Researcher: The target is a YgiT-type zinc finger domain-containing protein from Bacteroidota. Its surface mixes oily and charged side chains, so how can a nanobody cover the former without stranding the latter away from water?

The target sequence: MTCLICKSGTYKAGKVTVKLERGSSIVLIKETPAEVCDTCGNYLLDQKTTRAVLKHAKNSFKSGAELEVSKMILA

The starting nanobody: QLQLVESGGGLVQAGGSMRLSCAASRNVALNTVGWHRQAPGKQRELVAKIYIDTITYADSVKGRFTISRDNTKNTVYLQMNSLKVEDTAVYYCAARLFNGNSDYWGQGTQVTVSS

Structure prediction before any mutation:
Amino acid sequence: MTCLICKSGTYKAGKVTVKLERGSSIVLIKETPAEVCDTCGNYLLDQKTTRAVLKHAKNSFKSGAELEVSKMILA
Amino acid sequence: QLQLVESGGGLVQAGGSMRLSCAASRNVALNTVGWHRQAPGKQRELVAKIYIDTITYADSVKGRFTISRDNTKNTVYLQMNSLKVEDTAVYYCAARLFNGNSDYWGQGTQVTVSS
């Protein structure tokens, strides 16, 4: 599939570090399964992975940590 | 490509309520999605935006408008209560993809509030 952003690359299966920010808080979730553009690095997550990322990020933001780094674990 | 389609606009009397919907063609749950409006002769202004659990409202709509999201339907809603004539505008849905490199906009839906 042609990349939605750069329109030149192709999405390939891979893993990414998802970075989410809210205020001064940063959450990094390593080894997240994704479709990754081979040219610009833009990526897409499926619904299951998105739900896992959202749940993790919401919990981290509630804790008040300035930085959290973790590895994706899909249930 | 990402497409955003607004619906729910129309004519309403002052004091009334209206709900706008923005359907996204792709998953936008991790993106900032928001509503902007542009009245005739005025600049486009932010009305409300939602990012994960963080919600921001323009001061002019606080307490009257509520933004919400249904991630299973890739849809964002704007519930507008206690509408005023000055809320008359074209309302646009917008989404910012990861890293904020590109904003995507819908075509807009007209909201007209009559006295």

Modeller: Every structure and binding verdict here comes from computation rather than experiment. Numbering is sequential along each chain, not an antibody scheme, and all mutations are in the binder. The start has no reliable pose, so its contacts are unknown.

Researcher: Is R26->D in CDR1, with I52->Q in CDR2, bad news for binding?

Modeller: Yes, predicted binding suffers. One mutation reverses a charge and the other adds polarity, but neither can be blamed alone.

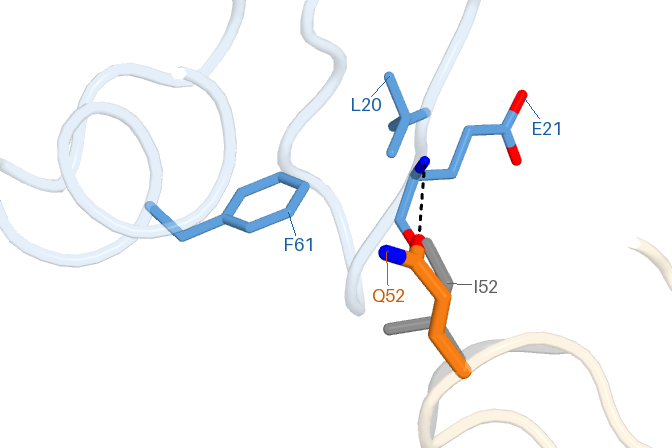
I52->Q near target L20, E21 and F61, with the old binder overlaid on the new pose, the old side chain gray, the new orange and target residues blue. Each close-up shows one of several predicted models, with close polar atoms joined by dashes; only those that persist from model to model count as bonds in the text.

Researcher: Does S102->T in CDR3 do any harm?

Modeller: Neither harm nor good is predicted. With the pose unsettled, the added methyl group has no identifiable role.

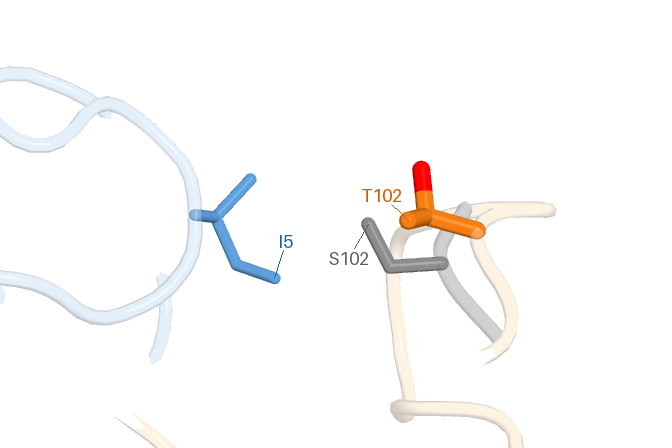
S102->T beside target I5.

Researcher: Is the Y51->M variant, in CDR2, a weaker or stronger partner?

Modeller: Weaker, by prediction. Losing the aromatic ring may matter, though no dependable contacts confirm it.

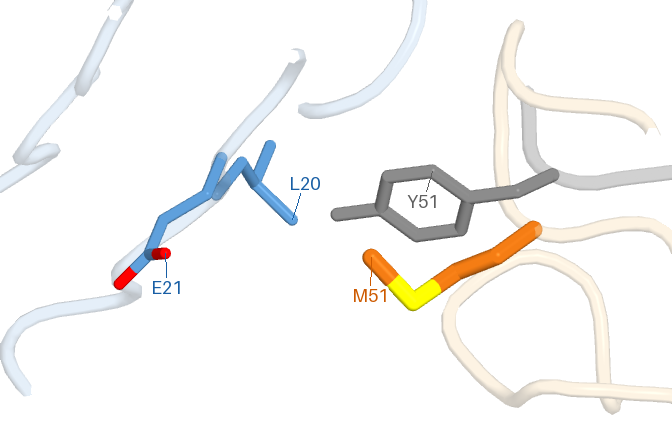
Y51->M beside target L20 and E21.

Researcher: Evaluate F98->L in CDR3: better, worse or equivalent?

Modeller: Equivalent, as modelled. Leucine keeps the position hydrophobic, and the placement stays uncertain.

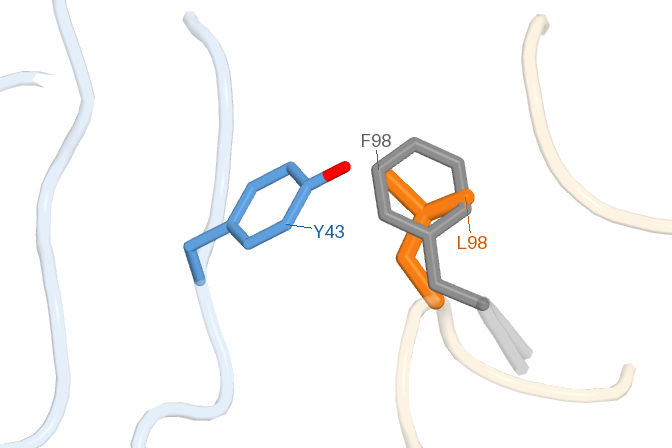
F98->L beside target Y43.

Researcher: Is Y104->I in CDR3 bad news?

Modeller: No, the prediction is neutral. Dropping the ring and hydroxyl has no evident cost.

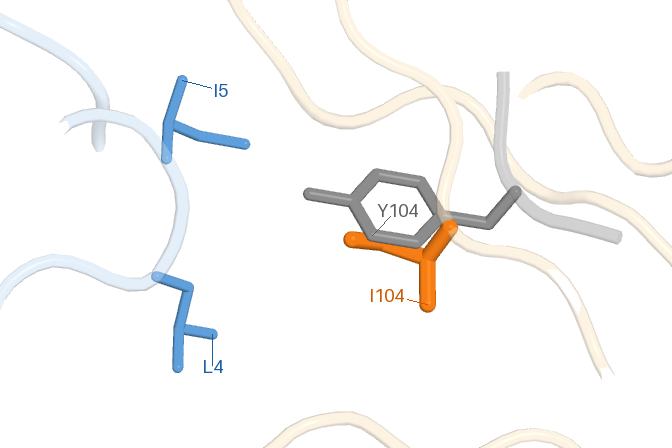
Y104->I near target L4 and I5.

Researcher: Does G100->S, also in CDR3, hurt binding?

Modeller: It is expected neither to hurt nor to help. A small polar side chain leaves the pose unresolved.

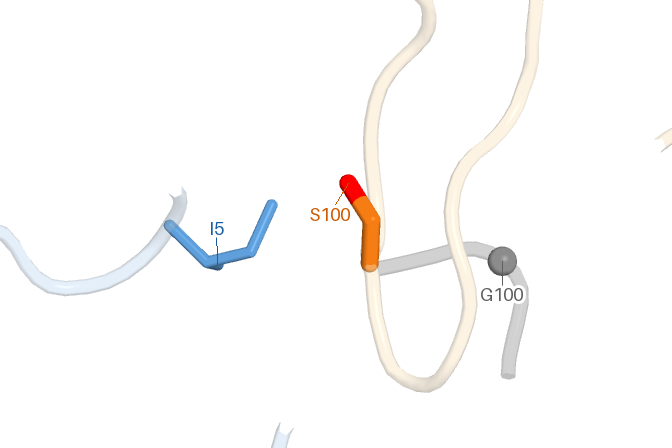
G100->S near target I5, with the old binder overlaid on the new pose.

Researcher: Does Y104->M make a weaker or stronger partner?

Modeller: Neither, by prediction. Flexible methionine fares like branched isoleucine, suggesting that shape matters little here in the starting design.

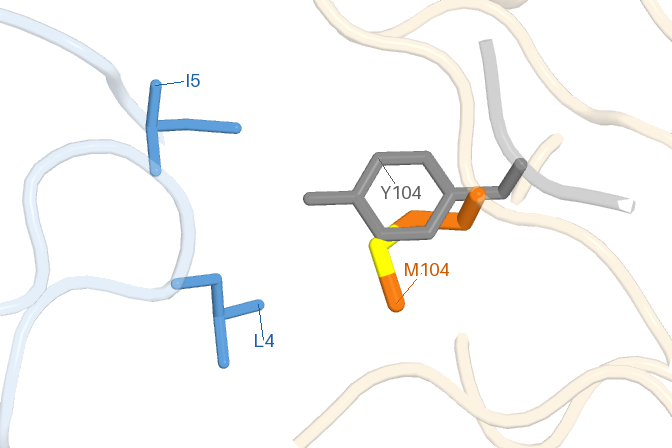
Y104->M near target L4 and I5.

Researcher: How does D53->Q in CDR2 rate?

Modeller: A worse predicted binder. The side chain lengthens and loses its negative charge, and either could matter.

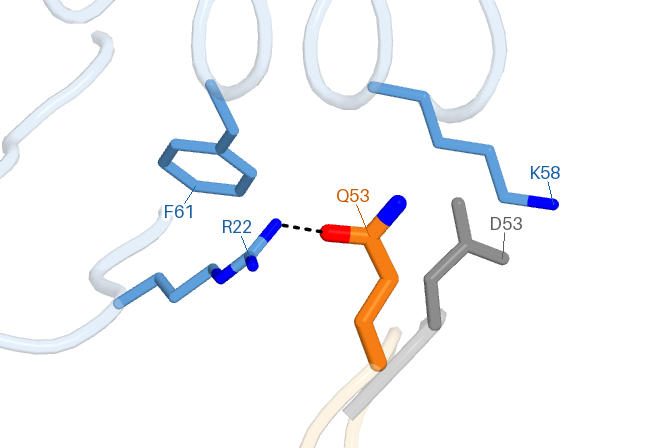
D53->Q near target R22, K58 and F61.

Researcher: Is D53->S bad news?

Modeller: Yes, computed binding falls. Long and short neutral replacements both do worse, which points tentatively to the charge.

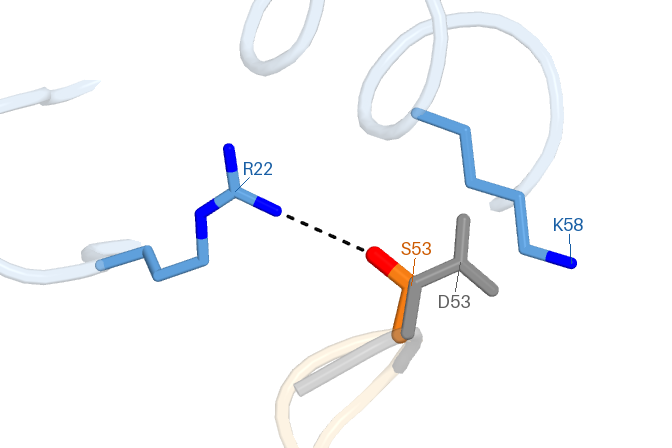
D53->S near target R22 and K58.

Researcher: Does L30->N in CDR1 set binding back?

Modeller: It is predicted to. Asparagine is similar in size but polar, so hydrophobicity may matter here. The start remains the running best.

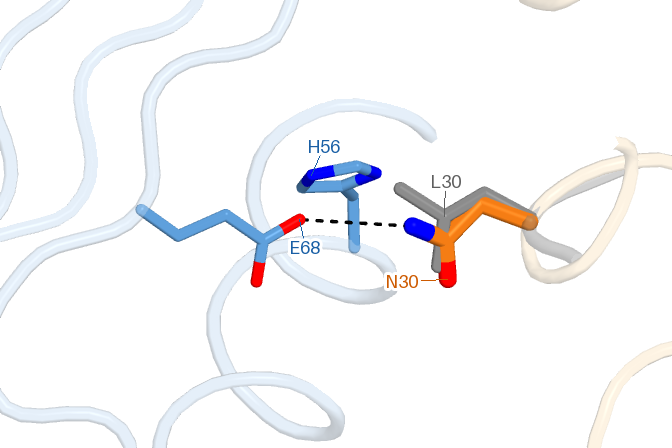
L30->N near target H56 and E68, with the old binder overlaid on the new pose.

Researcher: With Y51->W and G100->A together, is the nanobody a weaker or stronger partner?

Modeller: Stronger, as modelled, and this becomes the running best. A credible pose emerges, with binder W51 against target L20, E21 and R22 on a strand, and binder A100 against target I5 in a loop. The broader ring and added methyl plausibly bury more surface, but this step cannot separate their contributions.

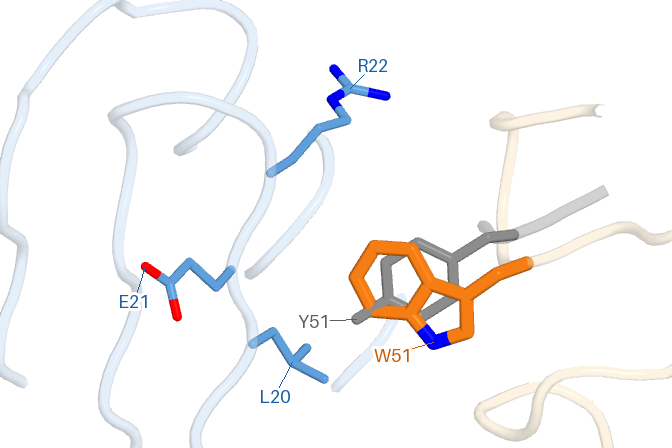
Y51->W beside target L20, E21 and R22.

Researcher: Evaluate S102->T on this background, where the serine has no lasting contact with the target.

Modeller: A far better predicted binder, and it is carried forward. T102 meets target I5. Binder F98 also reaches target L20, and binder N99 hydrogen-bonds to the backbone of target Y43. Meanwhile, binder N27 loses its hydrogen bond to target T50, and binder L97 leaves target L4 and I5. The same mutation is neutral in the starting design, so its methyl probably helps only once the loop is positioned.

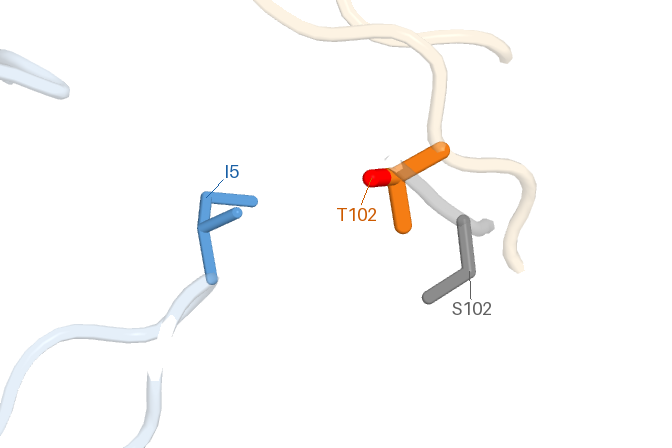
S102->T beside target I5.

Researcher: Binder R26 rests against target M1 and L4. Is R26->H bad news?

Modeller: Yes, predicted binding drops sharply. Histidine keeps L4 but loses M1, perhaps for lack of reach. Binder N27 gains hydrogen bonds to target T50 and the L45 backbone, and binder L97 regains target I5. However, binder F98 leaves target L20, and binder N99 loses both its packing and its hydrogen bond with target Y43. That wider shift may explain the size of the drop.

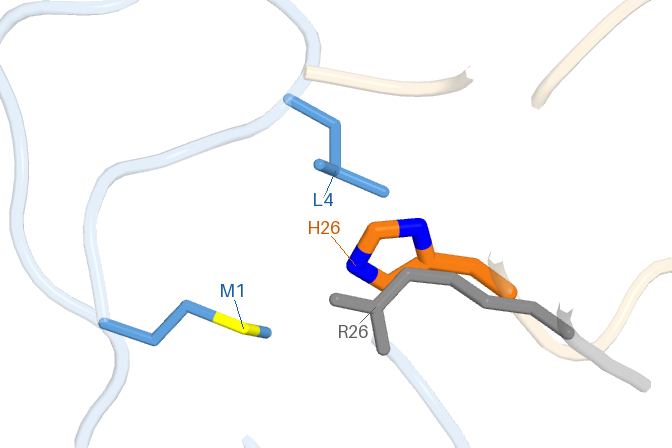
R26->H near target M1 and L4.

Researcher: Binder D53 forms a salt bridge with target K58, and binder F98 lies against target L20 and Y43. Do D53->T and F98->V together hurt?

Modeller: Yes, expected binding is far worse, and the pose is no longer trustworthy. Removing the charge, shrinking the hydrophobic side chain, or both could be responsible.

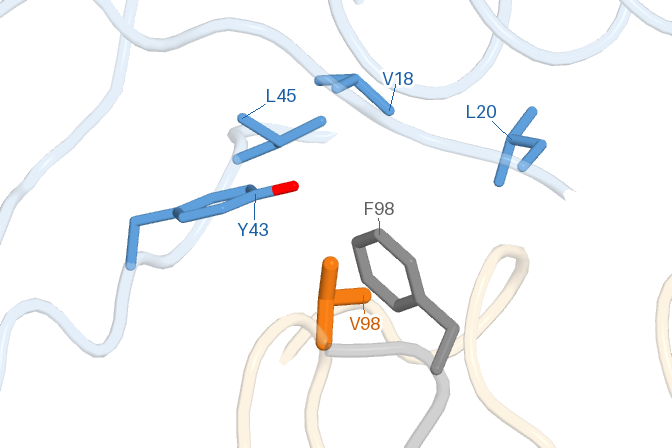
F98->V near target V18, L20, Y43 and L45.

Researcher: Binder A29, in CDR1, only grazes target T50 and L54. Is the A29->G variant weaker or stronger?

Modeller: Weaker, by prediction. Glycine still grazes both, so local contacts don't explain it. Binder N27 gains the same hydrogen bonds as with R26->H, and binder L30 meets target L45, but the same F98 and N99 contacts disappear from the binder's CDR3. A more flexible CDR1 may settle at CDR3's expense. The running best is unchanged.

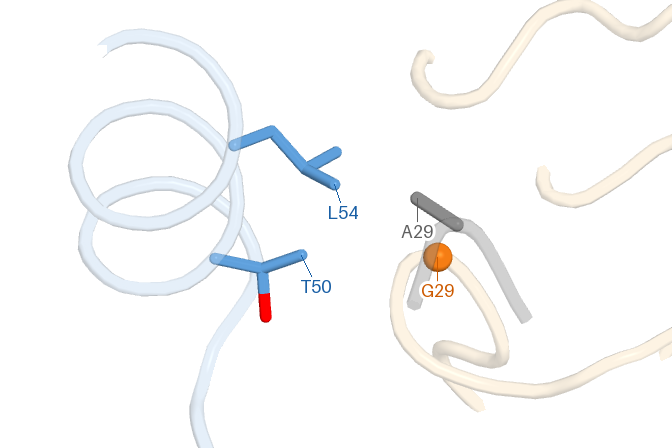
A29->G near target T50 and L54.

Researcher: Binder T54, in CDR2, just brushes target R22. Is T54->D better, worse or equivalent?

Modeller: Better, as computed, and it joins the running best. D54 sits against R22 and forms a salt bridge with it, so charge pairing is the likely reason.

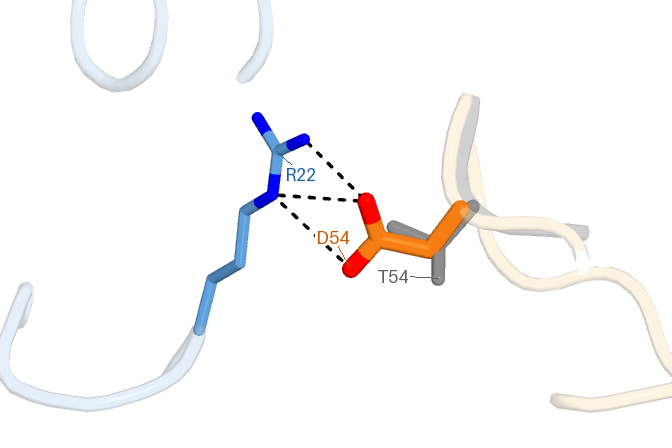
T54->D beside target R22.

Researcher: Binder V33, in CDR1, makes no consistent target contact, while D54 holds that bridge. Is V33->M with D54->E bad news?

Modeller: No, predicted binding is about the same, and neither mutation is kept. M33 finds no steady target partner, and E54 preserves the bridge. Binder D53 switches its own bridge from target K58 to R22. Either acid seems acceptable at position 54, although glutamate is not tried alone.

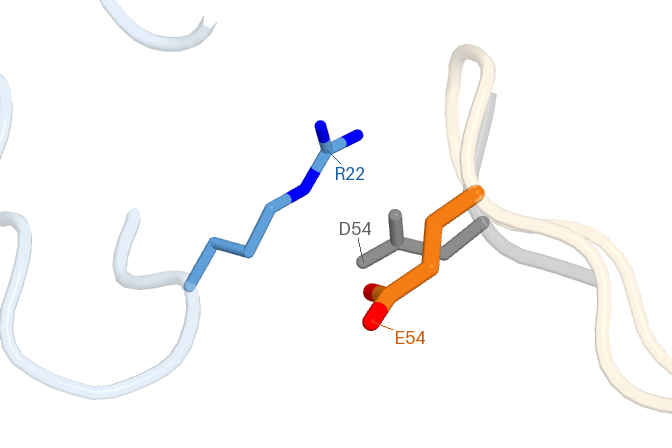
D54->E beside target R22.

Researcher: Which design comes out best overall?

Modeller: The one carrying Y51->W, T54->D, G100->A and S102->T. It is predicted to bind far better than the start, with moderate confidence in the modelled interface.

Its sequence: QLQLVESGGGLVQAGGSMRLSCAASRNVALNTVGWHRQAPGKQRELVAKIWIDDITYADSVKGRFTISRDNTKNTVYLQMNSLKVEDTAVYYCAARLFNANTDYWGQGTQVTVSS

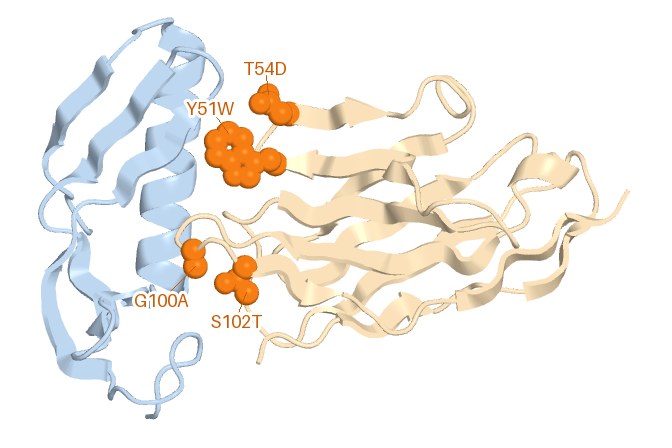
The final complex, with the target pale blue, the binder pale orange and side chains that differ from the start as orange spheres.

Researcher: What does this target want from a binder?

Modeller: The predictions favor hydrophobic packing with acids placed to meet the target's positive charges. In CDR2, that means a broad aromatic at 51, covering target L20, E21, R22 and F61, and acids at 53 and 54, facing target K58 and R22. Oily side chains cover the helical surface: binder L30 meets target T50, V53 and L54, and binder I52 meets target L54 and K58.

In CDR3, they favor small methyl-bearing residues, A100 and T102, against target I5, with binder F98 on target L20 and Y43 and binder N99 bonded to that tyrosine's backbone. In CDR1, they favor keeping the long R26 beside target L4.

They argue against histidine at binder position 26, glycine at 29, asparagine at 30, methionine at 51 and neutral replacements at 53. Extra hydrogen bonds from binder N27 also look like a poor trade whenever CDR3 loosens its hold on target L20 and Y43.